Researcher: The target is Streptomyces ferrous iron transport protein A: MEPVRKKDIHMTIRYYLSFSMDPLMPREGEGDFNFFALGDGEINSTGGTVVRLDPGQQGSLDVCTSDTRYVRRLEVAELTPGTQLCVVNKGNVGLIEIRALPDPKAPSSYLTFDATIWRQAIRSQ

The starting nanobody, numbered sequentially, is: QVQLQESGGGLVQPGGSLRLSCTASESLYKRALMGWYRQISGKERELVARISVGFAWTDYSDSVKGRFTITRDNTKNTVYLQMNSLKRGDTAVYYCNAQTWEDYEFVDIWGQGTQVTVSS

Here is the predicted structure of the unmutated complex.
Amino acid sequence: MEPVRKKDIHMTIRYYLSFSMDPLMPREGEGDFNFFALGDGEINSTGGTVVRLDPGQQGSLDVCTSDTRYVRRLEVAELTPGTQLCVVNKGNVGLIEIRALPDPKAPSSYLTFDATIWRQAIRSQ
Amino acid sequence: QVQLQESGGGLVQPGGSLRLSCTASESLYKRALMGWYRQISGKERELVARISVGFAWTDYSDSVKGRFTITRDNTKNTVYLQMNSLKRGDTAVYYCNAQTWEDYEFVDIWGQGTQVTVSS
Repeated sequence: MEPVRKKDIHMTIRYYLSFSMDPLMPREGEGDFNFFALGDGEINSTGGTVVRLDPGQQGSLDVCTSDTRYVRRLEVAELTPGTQLCVVNKGNVGLIEIRALPDPKAPSSYLTFDATIWRQAIRSQ
Repeated sequence: QVQLQESGGGLVQPGGSLRLSCTASESLYKRALMGWYRQISGKERELVARISVGFAWTDYSDSVKGRFTITRDNTKNTVYLQMNSLKRGDTAVYYCNAQTWEDYEFVDIWGQGTQVTVSS
């Protein structure tokens, strides 16, 4: 299965990425990978789960579908450049690599990341 | 038990000012989007203002822009609503709101409300 890949995605607070949308770009609202204005900034998935991989761990479809450490949210303060996240939602699997964190003092600051998405990688059963 | 404690309502003449305060528990405050809603008699509850506690981001309804200012003090887990140039149409019960994300959906936690009355 060949994933959809996009590098250097810039996503501001209150925006989300849909794993099934074309073009693959952030929009205001909520979906598969959200950046919310909750607390110190929150990353979550509407109806899905997130795993923060260990430092140095390389994500893959196999890793993202087998990891049981999933959570329903992460704080932006838990992230650093190079952090990899697995996001699983409605059969889609996303590997997110954080490239840059938003500046909390700048209204136009962005979470910057690369995405590798395996669409319909998990059967709904 | 998570709670919001509001204060600062009252009676004021048109053109006057009031400041509302809302304090949340630490565990709620650091997870929430904080804000104020109001319910004008006979109408549905509506957004007034909300503020990120972690980022330089605020959101105001059009009816209050330029007159109301929401601010925060993270050392006190408290948000404030400064209401200036009050109009009779601002008369309402004002509710502090803390919005969190639980189990795939937003959850709203509400204060008990404080009455603001603008009357001569």

Modeller: All structures and binding effects here, however plausible, are predicted rather than measured.

Researcher: Is the first trial, p.Leu33Ser + p.Phe106Met, worth pursuing for binding?

Modeller: No, it is predicted to bind far worse than the starting design, our reference. Originally, CDR1 Leu33 grazes target Ala37, Leu38 and Gly39, while CDR3 Phe106 rests against target Phe36 and Leu38. The variant has no reliable pose. Reduced hydrophobic cover may explain this, but neither swap is isolated.

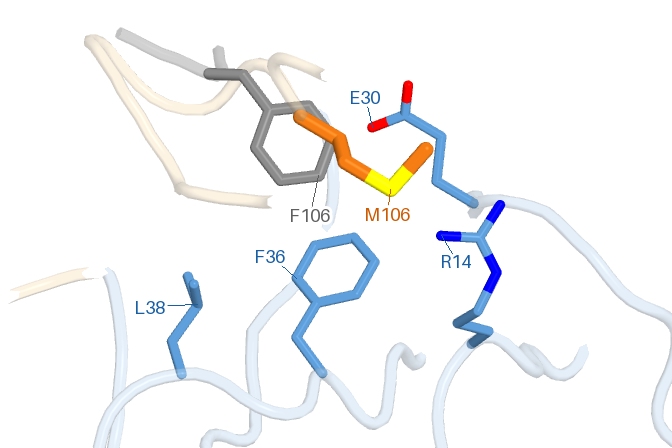
The p.Phe106Met swap, old side chain gray and new orange, with target residues including Phe36 and Leu38 in blue. In every panel, a dashed line is a polar contact in that particular model; only those that persist from model to model count as bonds in the text.

Researcher: How does p.Trp101Phe stack up against the reference?

Modeller: Ahead in predicted binding, so it becomes the reference. This CDR3 ring keeps target Asn44 and Thr46 and trades Phe36 for Arg72. Elsewhere, binder Asp59 gains a salt bridge to target Arg14, Tyr104 a backbone hydrogen bond to target Gly47, and Phe55 contact with target Ser109, while Trp57 leaves target Ala37. The smaller ring may let the loops settle better.

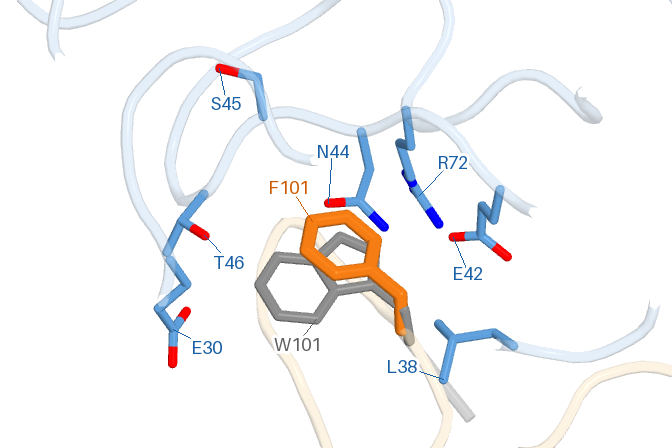
The p.Trp101Phe swap with target Asn44, Thr46 and Arg72.

Researcher: What consequence does p.Val53Ile + p.Phe101Gly have?

Modeller: Predicted binding becomes much weaker. In the reference, CDR2 Val53 lies against target Gly39, and Phe101 against target Asn44, Thr46 and Arg72. The variant cannot be placed confidently. Removing the ring plausibly leaves a gap, though both swaps could contribute.

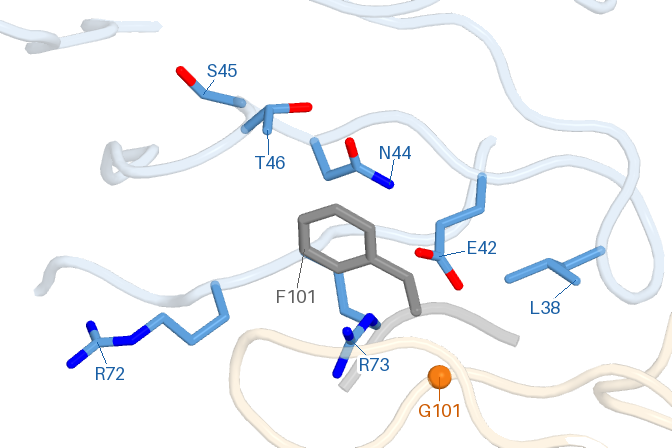
The p.Phe101Gly swap with target Asn44, Thr46 and Arg72.

Researcher: Following p.Thr100Trp + p.Phe106Glu, how does the binder compare?

Modeller: It is modelled to bind far worse, with no dependable pose. In CDR3, Thr100 originally brushes target Leu38, and Phe106 covers target Glu30, Phe36 and Leu38. Glutamate may suit that greasy, partly acidic patch poorly, and tryptophan may crowd it.

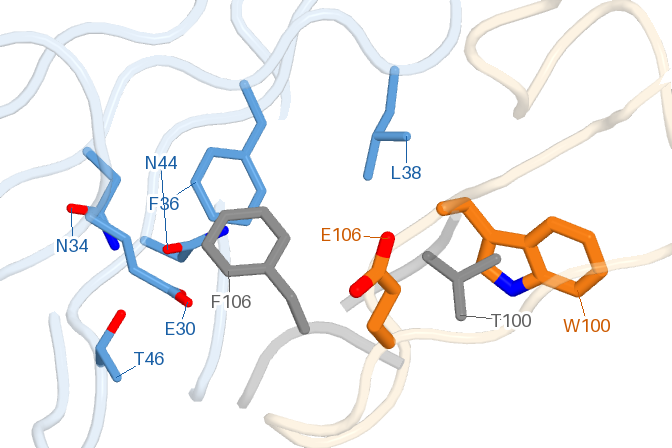
The p.Thr100Trp + p.Phe106Glu swaps with target Glu30, Phe36 and Leu38.

Researcher: Briefly, what is the expected effect of p.Ala32Tyr + p.Trp57Met?

Modeller: It is expected to diminish binding greatly. In the reference, CDR1 Ala32 shares a backbone hydrogen bond with target Gly39, and CDR2 Trp57 leans on target Ile13 and Arg14. No convincing complex emerges afterward, perhaps through crowding at 32, lost ring surface at 57, or both.

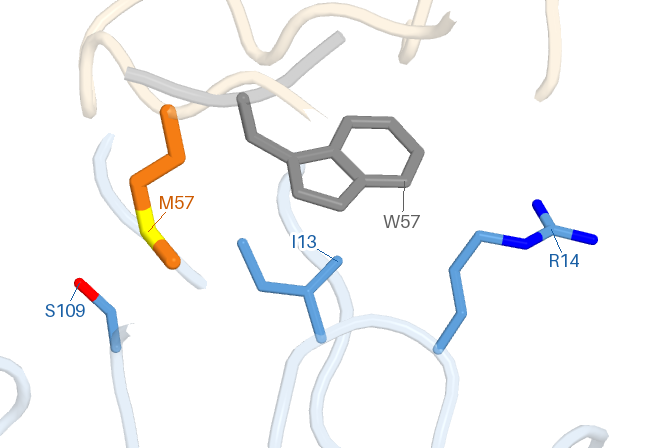
The p.Trp57Met swap with target Ile13, Arg14 and Ser109.

Researcher: Imagine the reference with only p.Val53Ile + p.Thr100Ile. How would its affinity compare?

Modeller: Predicted affinity is higher, and both swaps carry forward. Ile53 still sits against target Gly39, and Ile100 still only skims target Leu38. Both add hydrophobic bulk, but the unchanged contacts do not explain the gain.

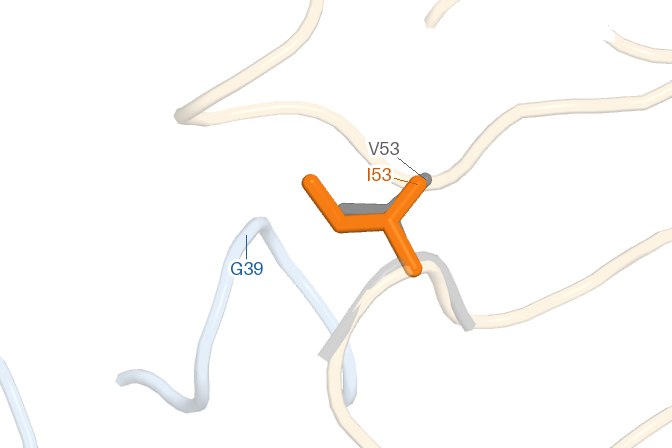
The p.Val53Ile swap with target Gly39.

Researcher: Is p.Ala32Ser + p.Phe101Tyr worth pursuing?

Modeller: No, predicted binding is worse. Ser32 keeps the backbone bond to target Gly39. The ring at 101 retains target Asn44 but moves from Thr46 to Phe36 and Leu38. Binder Tyr104 loses its backbone bond to target Gly47 and contact with Thr49, and binder Phe106 leaves target Glu30. The tyrosine hydroxyl may displace CDR3, although serine could also matter.

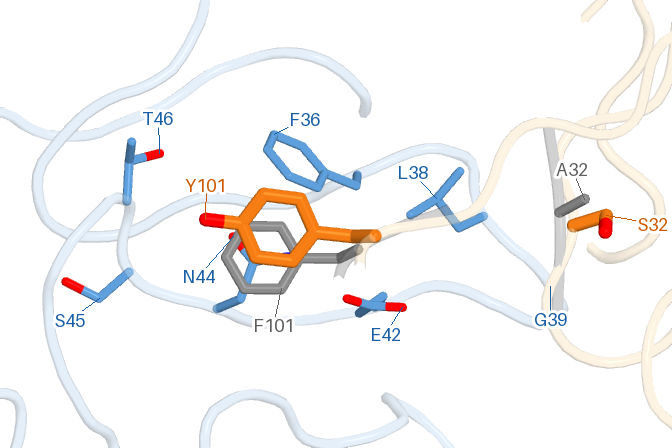
The p.Ala32Ser + p.Phe101Tyr swaps with target Phe36, Gly39 and Asn44.

Researcher: Where does p.Lys30Arg stand against the reference?

Modeller: Roughly level in predicted binding, so lysine stays. Either CDR1 side chain only grazes target Gly39 and Asp40. Arginine also reaches target Glu75, apparently too lightly for the opposite charges to help.

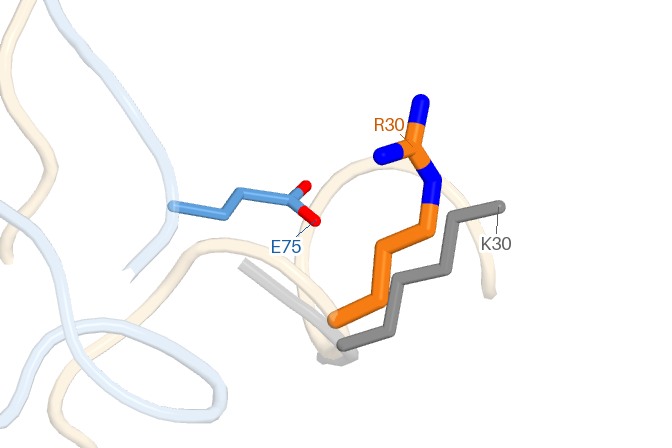
The p.Lys30Arg swap with target Glu75.

Researcher: What does p.Phe55His do to binding?

Modeller: Computed binding becomes far weaker. CDR2 Phe55 nestles among target Ile13, Phe35, Asp40, Gly41, Pro102, Pro104 and Ser109, whereas histidine yields no trustworthy pose. Its polar ring probably suits this largely nonpolar pocket badly.

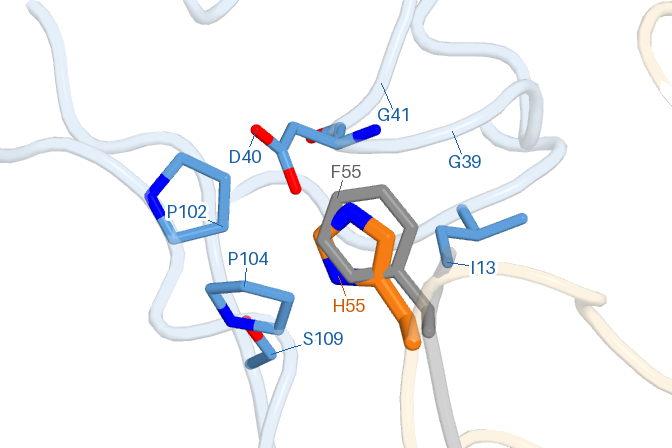
The p.Phe55His swap with target Ile13, Gly41, Pro102 and Pro104.

Researcher: After p.Asp103Glu, how does the binder compare?

Modeller: It is predicted to bind comparably, and the reference stands. CDR3 Asp103 forms a salt bridge with target Arg72, which the longer glutamate hardly reaches. Binder Tyr104 also loses target Thr49. The bridge seems dispensable, at least while the charge remains.

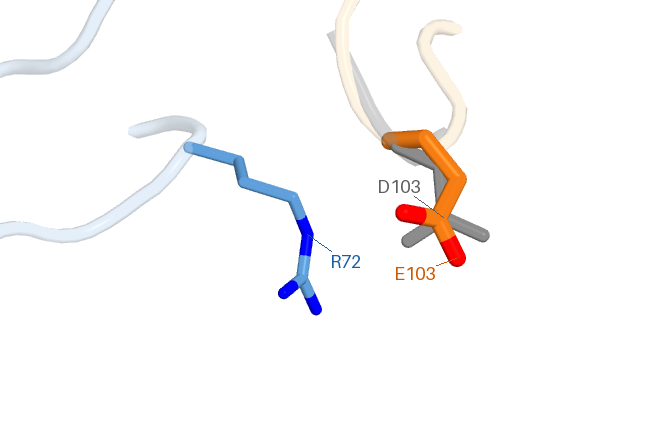
The p.Asp103Glu swap with target Arg72.

Researcher: In short, what should I expect from p.Phe101Tyr + p.Asp103Asn?

Modeller: The pair is expected to diminish binding. Tyr101 trades target Thr46 for Phe36, and neutral Asn103 loses the salt bridge without finding another steady partner. Binder Tyr104 loses its backbone bond to target Gly47 and its packing against Gly48 and Thr49. Both Tyr101 trials break that bond, which implicates the hydroxyl without isolating it.

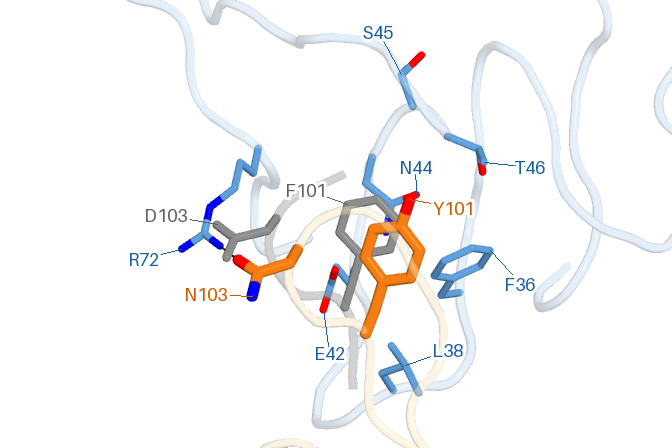
The p.Phe101Tyr + p.Asp103Asn swaps with target Phe36, Asn44 and Arg72.

Researcher: Suppose the only difference is p.Ala32Asn. How would affinity compare?

Modeller: Modelled affinity is far lower. Ala32 bonds backbone to backbone with target Gly39, while asparagine gives no credible pose. Such a close approach probably leaves little room, consistent with the pose surviving serine but not tyrosine in the paired trials.

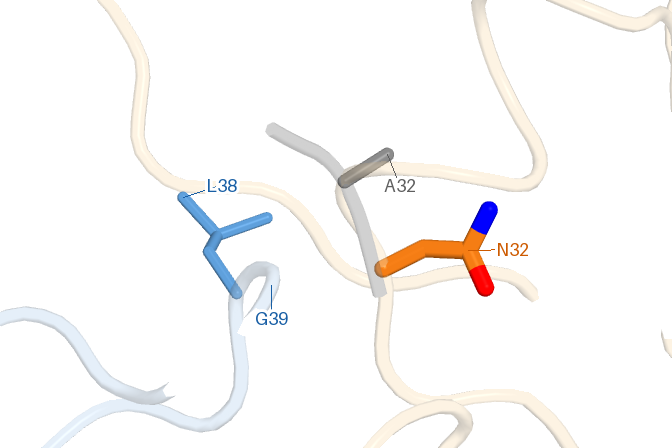
The p.Ala32Asn swap with target Leu38 and Gly39.

Researcher: Does p.Phe55Leu + p.Gln99Leu merit pursuing?

Modeller: Yes, it is predicted to bind better and becomes the reference. Leu55 keeps target Ile13, Asp40, Gly41 and Pro104, giving up Phe35, Pro102 and Ser109. In CDR3, where Gln99 merely brushes target Leu38, Leu99 presses against target Phe36 and Leu38. Binder Leu33 gains packing with target Leu38, and Trp57 with target Ala37. Better hydrophobic cover may explain the gain, but the swaps share the credit.

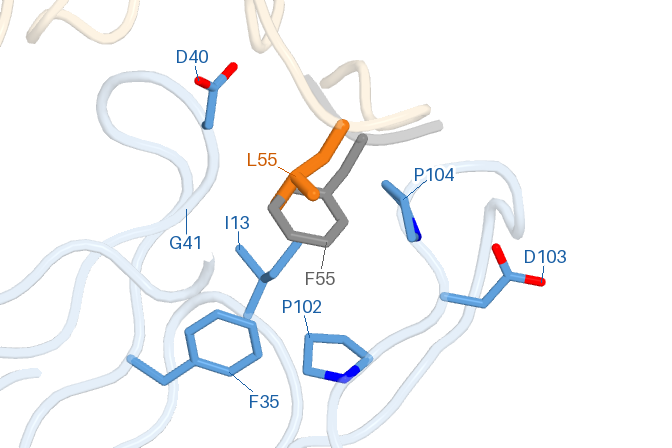
The p.Phe55Leu swap with target Ile13, Asp40, Gly41 and Pro104.

Researcher: How does p.Leu33Tyr + p.Arg50Trp stack up?

Modeller: Far behind in predicted binding. Tyr33 keeps target Ala37 and Leu38 but exchanges Phe36 for Arg14. In CDR2, Trp50 removes a like charge near target Arg14 yet scarcely touches it. Binder Ile53 loses target Gly39, and Leu55 loses target Ile13 and Asp40, suggesting that the added bulk pries CDR2 away.

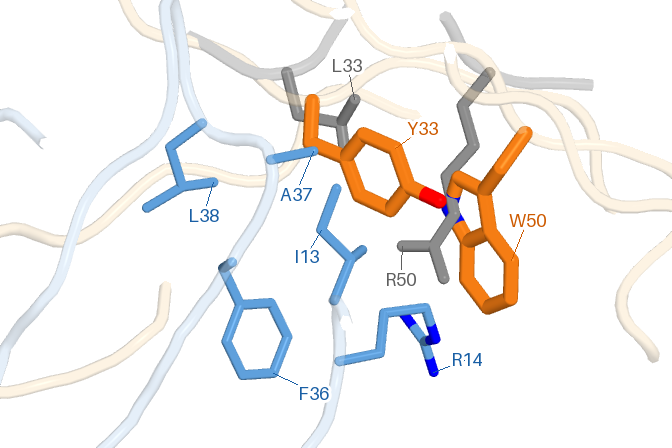
The p.Leu33Tyr + p.Arg50Trp swaps with target Arg14, Phe36 and Leu38.

Researcher: What is the consequence of p.Gly54Asn + p.Ile100Tyr?

Modeller: Predicted binding weakens sharply, leaving the pose unresolved. In the reference, CDR2 Gly54 makes a backbone hydrogen bond to target Gly39, and Ile100 skims target Leu38. A side chain at 54 could disrupt that close fit, though Tyr100 may also interfere.

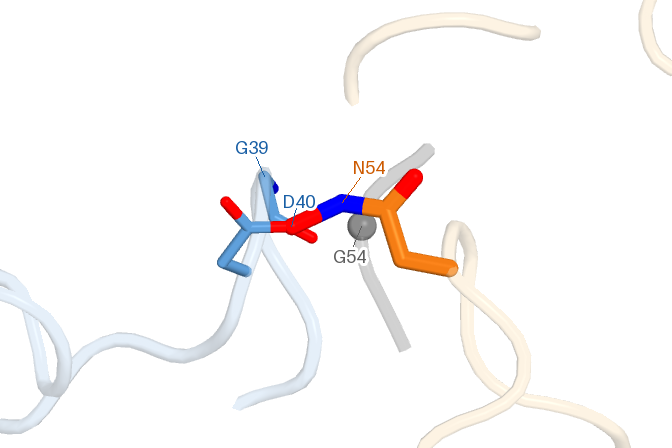
The p.Gly54Asn swap with target Gly39 and Asp40.

Researcher: Following p.Trp57Met + p.Leu99Trp, how does binding compare?

Modeller: It is computed to be far worse, without a reliable pose. Beforehand, Trp57 covers target Ile13, Arg14 and Ala37, and Leu99 target Phe36 and Leu38. Both Met57 trials fare badly, hinting that the broad ring matters, but each also adds bulk elsewhere.

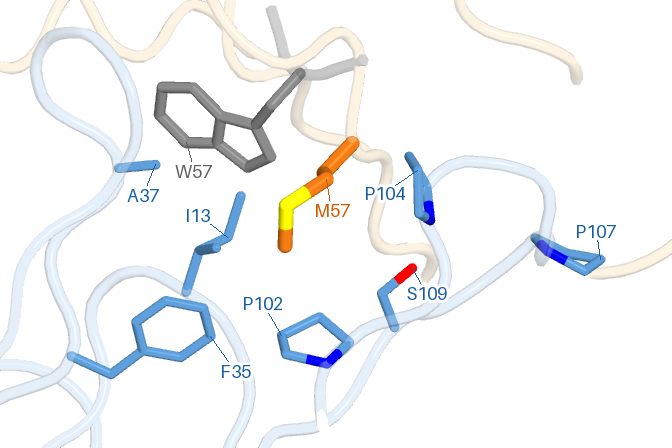
The p.Trp57Met swap with target Ile13, Phe35 and Ala37.

Researcher: Briefly, what effect is expected from p.Tyr104Gly?

Modeller: Essentially none on predicted binding, so tyrosine stays. CDR3 Tyr104 lies against target Gly47, Gly48 and Arg72 and hydrogen-bonds to Arg72. Glycine keeps only the backbone bond to target Gly47, suggesting that the ring adds little overall.

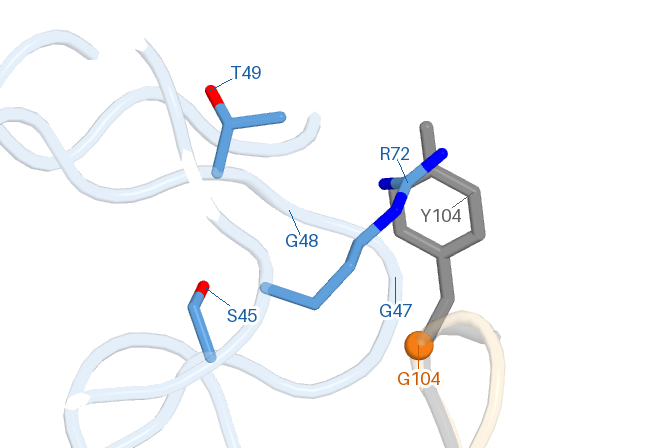
The p.Tyr104Gly swap with target Gly47, Gly48 and Arg72.

Researcher: Imagine a version differing only by p.Met34Leu. How would its affinity compare?

Modeller: Predicted affinity is comparable, and the swap is not kept. Neither side chain at this CDR1 position contacts the target steadily. Binder Phe101 loses target Ser45 at no evident cost.

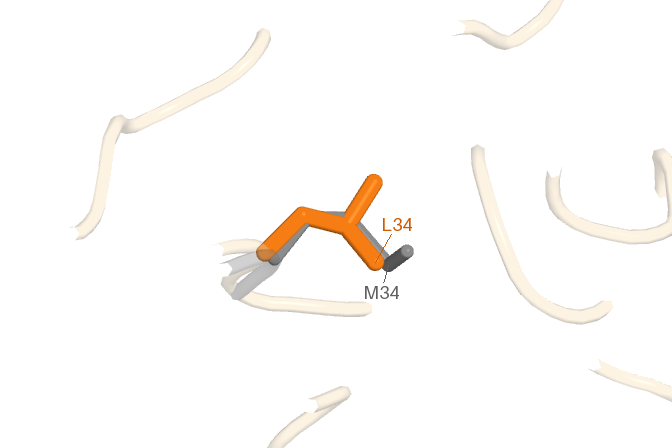
The p.Met34Leu swap, with no target residue close enough to draw.

Researcher: Which design is best overall?

Modeller: The one carrying p.Val53Ile + p.Phe55Leu + p.Gln99Leu + p.Thr100Ile + p.Trp101Phe. Its interface is confidently modelled, and it is predicted to bind far better than the start. Its sequence is: QVQLQESGGGLVQPGGSLRLSCTASESLYKRALMGWYRQISGKERELVARISIGLAWTDYSDSVKGRFTITRDNTKNTVYLQMNSLKRGDTAVYYCNALIFEDYEFVDIWGQGTQVTVSS

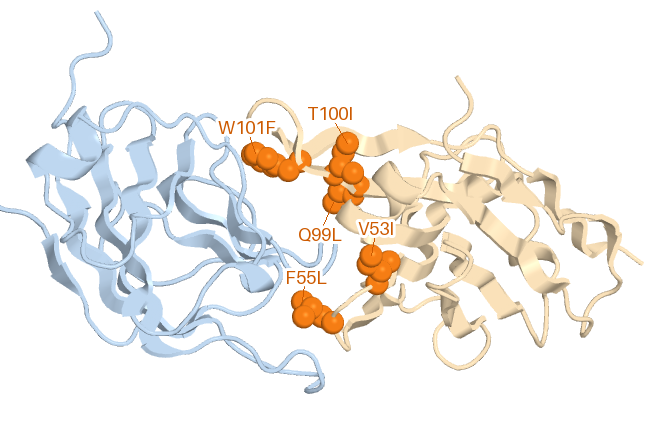
The final complex, target pale blue and binder pale orange, with side chains that differ from the start as orange spheres.

Researcher: What does this target want from a binder?

Modeller: The predictions favor close backbone pairing surrounded by moderately sized hydrophobic side chains. Small binder Ala32 and Gly54 bond to target Gly39, with Ile53 alongside. Binder Leu33, Leu99 and Phe106 cover target Phe36 and Leu38, with Ile100 at the edge. Binder position 55 suits nonpolar leucine or phenylalanine, Trp57 covers target Ile13 and Arg14, and Asp59 pairs with that arginine. At binder 101, phenylalanine against target Asn44 and Thr46 fares best, while 30, 34, 103 and 104 tolerate the single swaps tried.

The predictions disfavor histidine at 55 and asparagine at 32. Less certainly, because the evidence comes from paired swaps, they also disfavor large aromatics at 32, 33, 50, 99 or 100, serine at 33, asparagine at 54, tyrosine at 101, and removing the rings at 57, 101 or 106.